Designing a minibinder against an SprT-like protein

Our target is an SprT-like domain-containing protein from the Patescibacteria group, possibly just one domain of it. The site spans helices, loops and a short stretch of strand, and mixes many glutamates with aromatic and aliphatic side chains.

Target sequence: MKIVFSYSPIEELKEAASLVLHKQEYAHLRSVVWPSVSRFISFDRNANKEIKRLESIWLRVANDTNQAFHDLSIKDLGNVTCYVHGISCEGWFNVNKNAIHVRTTNVVNNDERELIETIIHELLHLATYRQELTYEQREKIVDEYLNKPQFKKILGRT

Starting minibinder, 65 residues: MDIKPVNAGNAIAGFEIYVPSLESDATVYVFKNGSLDVEAPDRDLTDEEKRKIKRYVLRLARHLR

At the outset, the binder's helix presents R51, R55 and R59 to an acidic patch formed by target E90, E114 and E117, while binder F15 rests on target H28 and L29. All structures and binding effects here are computed, and would need confirming by experiment. Each trial makes substitutions in the running best binder and is judged against it.

Trial 1. R55L+L58W+R65Y is predicted to impair binding. In the starting helix, R55 forms salt bridges with the acidic patch and L58 lies against target E90 and V108, while the terminal R65 pairs with target E15. The variant cannot be placed reliably. Lost charge or added bulk might be responsible, but we cannot separate the substitutions.

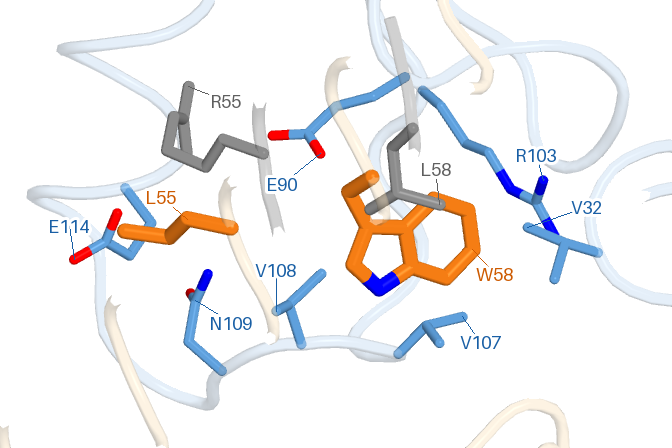
L58W and R55L near target E90, V108 and E114, with old side chains in gray, new ones in orange and target residues in blue. Dashes in these pictures mark polar contacts in a single prediction; the text counts only contacts that most of the models share.

Trial 2. L58A leaves predicted affinity about level, so we keep the starting design. Alanine still touches target E90 and adds a backbone hydrogen bond to it, but gives up V108, and binder R62 loses target C89. Leucine's bulk seems dispensable here.

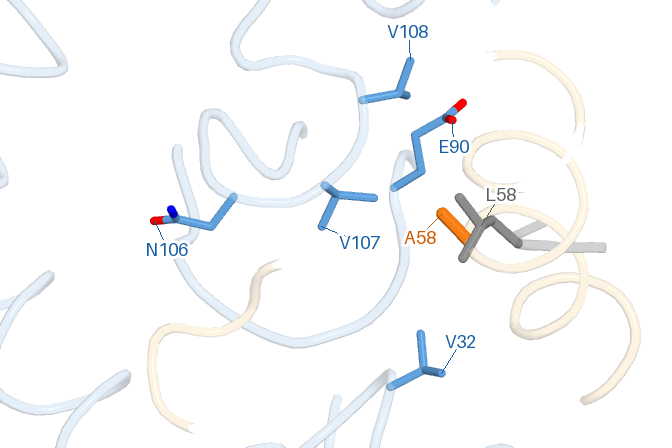
L58A beside target V32, E90 and V108.

Trial 3. R65E also scores alongside the running best and is not retained. Reversing the terminal charge should forfeit the salt bridge with target E15, but the variant's placement is uncertain, and the contacts do not explain the tie.

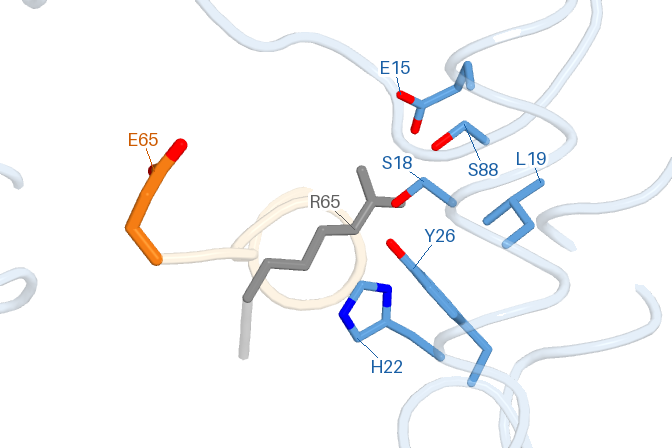
R65E overlaid on the earlier pose, near target E15, S18 and H22.

Trial 4. A13S+S21M+A61P is expected to enhance affinity and becomes the running best. In the first strand, S13 now grazes target H28, while loop position 21 has no lasting contact before or after. In the helix, position 61 loses target C89 and L58 loosens from target E90, but R59 gains a salt bridge with target E139. The helix may be settling differently, though no single substitution can take the credit.

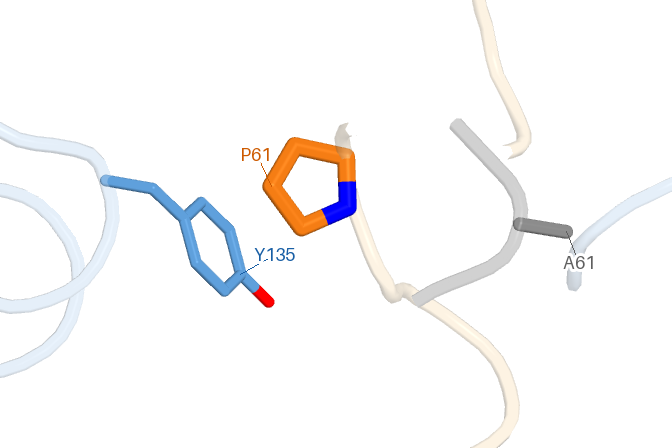
A61P and target Y135, with the old binder overlaid on the new pose.

Trial 5. With L58R, predicted affinity rises, and we carry it forward. Leucine only skims the surface by now, whereas arginine lies against target V32 and V108 and forms a salt bridge with E90. A long aliphatic stem with a positive tip plausibly suits this mixed patch. Elsewhere, binder E23 pairs with target K140, binder M1 meets target Y135, and binder S13 replaces I3 against target H28.

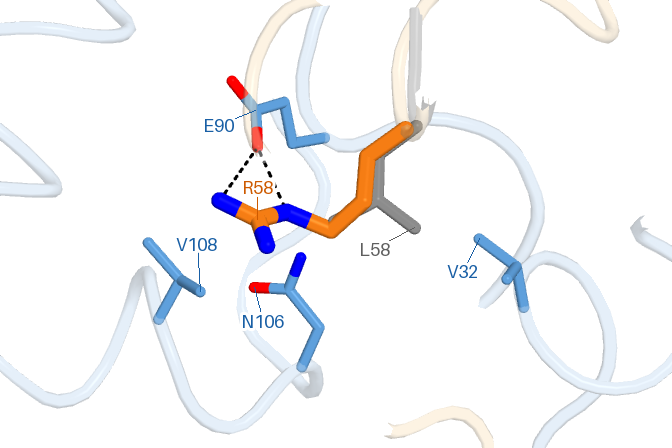
L58R among target V32, E90, N106 and V108.

Trial 6. R55S makes little difference by the score, so arginine stays. Serine gives up the salt bridges to the acidic patch and makes a hydrogen bond to target E90, while binder R51 settles against target E114. These contacts may compensate, and R55 appears less essential than its network suggests.

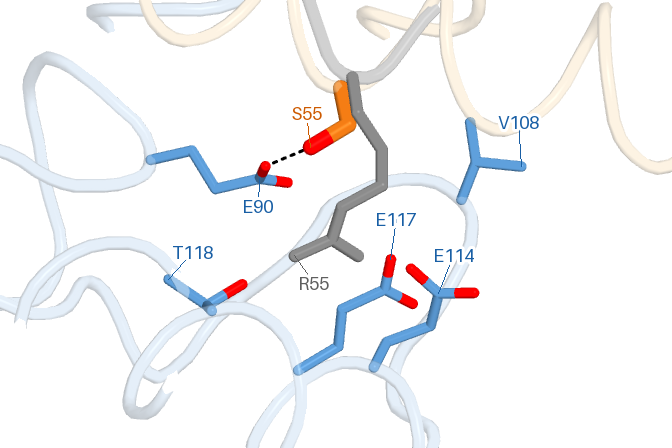
R55S facing target E90, E114, E117 and T118.

Trial 7. F15E+R62N+R65Y scores far below the running best. It removes the ring resting on target H28 and L29, the helix arginine lying on target C89 and W92, and the salt bridges from binder R62 and R65 to target E15. No dependable pose emerges, and any of these losses could matter.

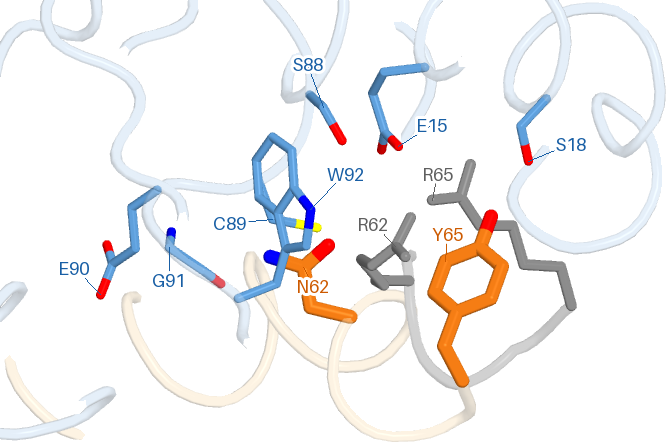
R65Y and R62N overlaid on the earlier pose, near target E15, C89 and W92.

Trial 8. R65N is expected to reduce affinity. Asparagine hydrogen-bonds to target H22 and Y26, but lacks arginine's contacts with E15, S18 and E25. Binder S13 also loses its packing against target H28. Since glutamate is tolerated in the starting design, the value of R65 may depend on the wider contacts it has since acquired.

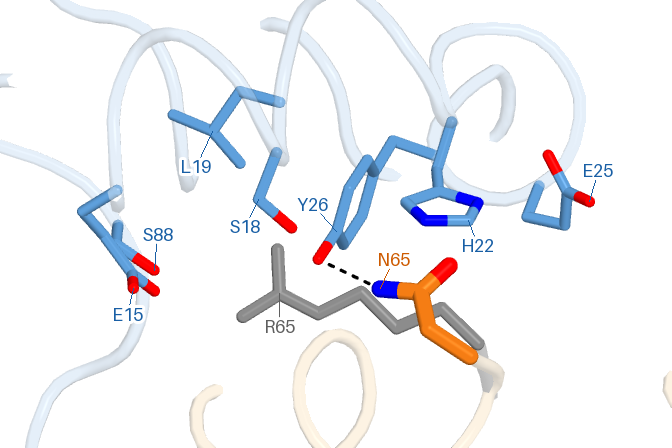
R65N among target E15, S18, H22, E25 and Y26.

Trial 9. Predicted affinity falls sharply with L36Q. This third-strand leucine only brushes target V32, and the variant has no reliable placement, so the contacts explain little. Perhaps the binder's own fold needs a hydrophobic residue here.

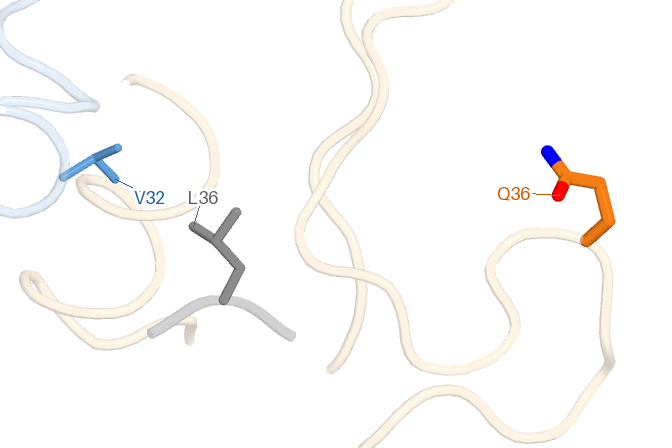
L36Q overlaid on the earlier pose, beside target V32.

Trial 10. L60M is inferior by the score. In the helix, leucine lightly touches target L29 and Y135, whereas methionine lies against Y135 and adds a backbone hydrogen bond to it. However, binder S13, E23 and P61 lose contacts with target H28, K140 and V33, respectively. The local gain seems to be outweighed.

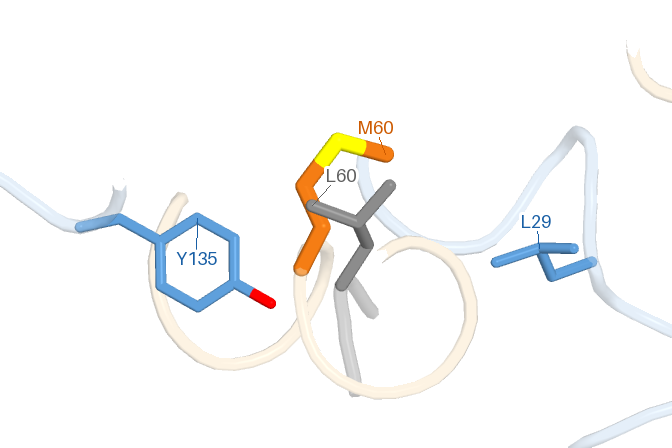
L60M near target L29 and Y135.

Trial 11. E48K is predicted to impair binding severely. This helix glutamate sits at the edge of contact with target R157, so lysine might turn a loose attraction into repulsion. Without a trustworthy pose, that remains an inference.

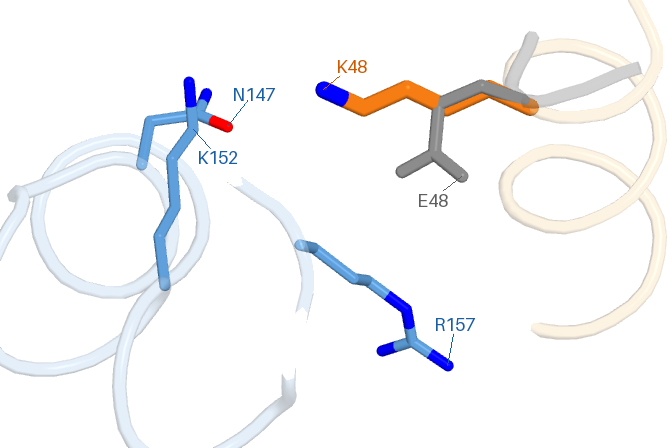
E48K near target N147, K152 and R157.

Trial 12. H63F+L64T+R65M is expected to reduce affinity greatly. At the binder's C-terminal end, position 63 trades target Y135 for a glancing touch on E25. T64 lacks leucine's packing against target E25 and Y26, and M65 keeps none of arginine's contacts. This end largely disengages, though we cannot blame any one substitution.

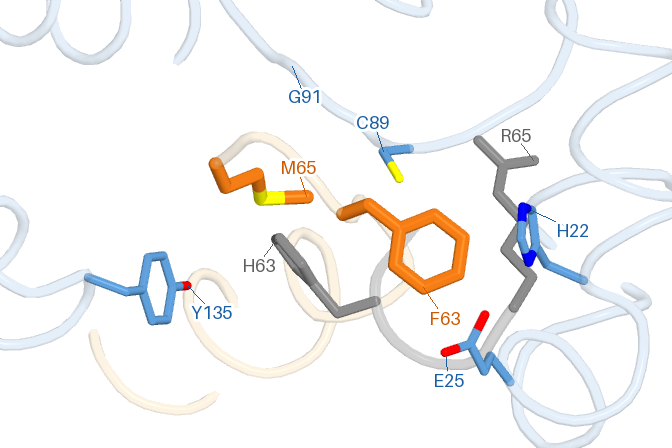
R65M and H63F near target H22, E25 and Y135, with the old binder overlaid on the new pose.

Trial 13. K32I is far inferior by the score. The loop lysine scarcely reaches target S31, and the variant's position is unresolved, so the contacts do not account for a loss this large.

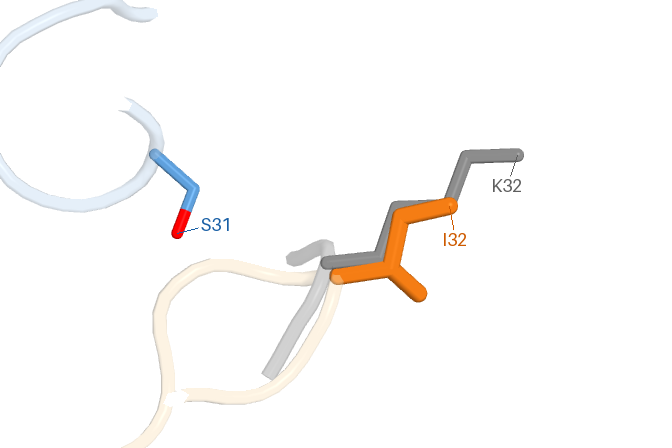
K32I overlaid on the earlier pose, beside target S31.

Trial 14. With R55Y, predicted affinity falls steeply. Tyrosine cannot replace the salt bridges to the acidic patch, and no convincing pose is found. Because serine is tolerated, lost charge alone is an unlikely cause. A bulky, rigid ring probably fits poorly here.

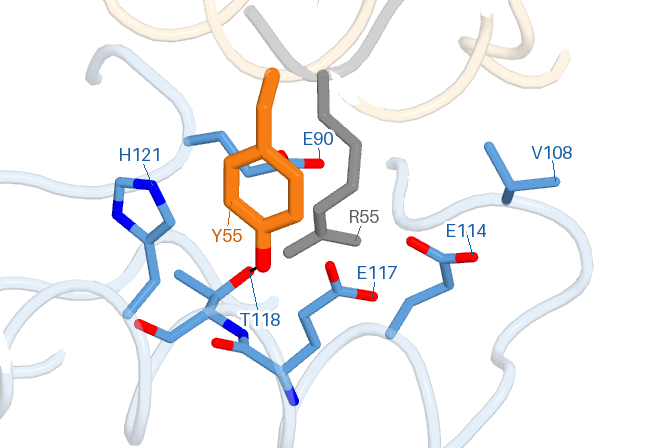
R55Y amid target E90, E114, E117 and H121.

Trial 15. E23T scores far below the running best. In the second strand, threonine loses the salt bridge with target K140 and finds no stable partner. Binder M1 and F15 also lose target Y135 and L29, while new contacts appear, including binder R59 with target E122. The original charge pair may help hold the binder in register.

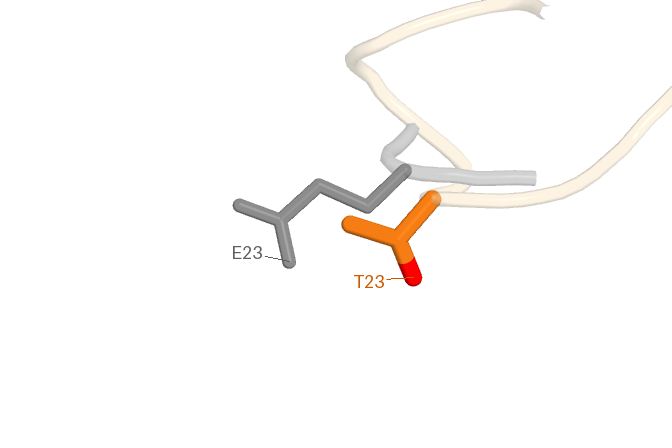
E23T, with the old binder overlaid on the new pose and no target residue near enough to draw.

Trial 16. R55K is predicted to improve binding, and we keep it. Lysine preserves the salt bridges with target E90 and E114 and the hydrogen bonds to T118 and the E114 backbone. It still touches E117, though without a salt bridge. Binder R51 gains packing against target E114, and binder R65 a hydrogen bond to target Y26, while binder R59 and L64 lose some packing. A slimmer positive group may fit this spot more comfortably.

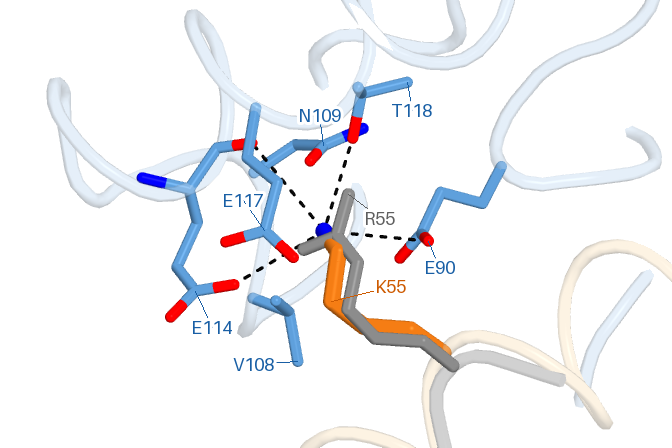
R55K facing target E90, E114, E117 and T118.

The overall best design carries A13S+S21M+R55K+L58R+A61P. It scores far above the start, and its interface is predicted with confidence.

Final sequence: MDIKPVNAGNAISGFEIYVPMLESDATVYVFKNGSLDVEAPDRDLTDEEKRKIKKYVRRLPRHLR

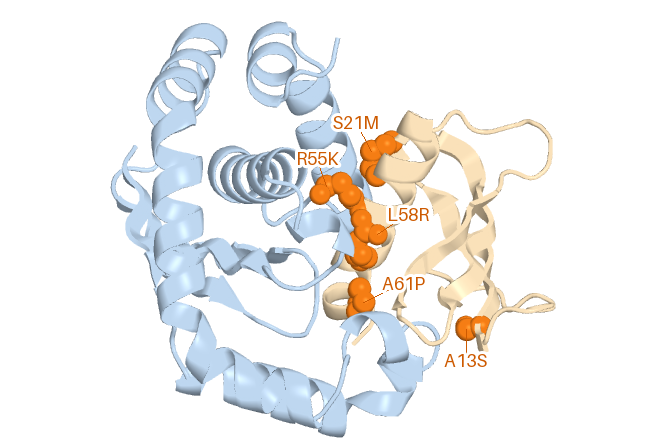
The whole final complex, with the target in pale blue, the binder in pale orange and side chains that differ from the start as orange spheres.

So what does this target want? The predictions favor a helix that offers flexible positive side chains to its acidic surface: lysine at binder position 55 for target E90 and E114, and arginine at 58 for E90 and V108, flanked by binder R51 and R59. They also favor keeping R65 near target H22 and Y26. Around these, the model places binder S13 and F15 on target H28, binder P61 and R62 on target C89, and binder Y56, L60 and H63 on target Y135, although most of these are not tested singly.

Positive charge is not favored everywhere: binder E23 and E48, near target K140 and R157, are best left acidic. The predictions also argue against an aromatic ring at 55, methionine at 60, rewriting the C-terminal end wholesale, and treating L36 or K32 as free to change just because they hardly meet the target.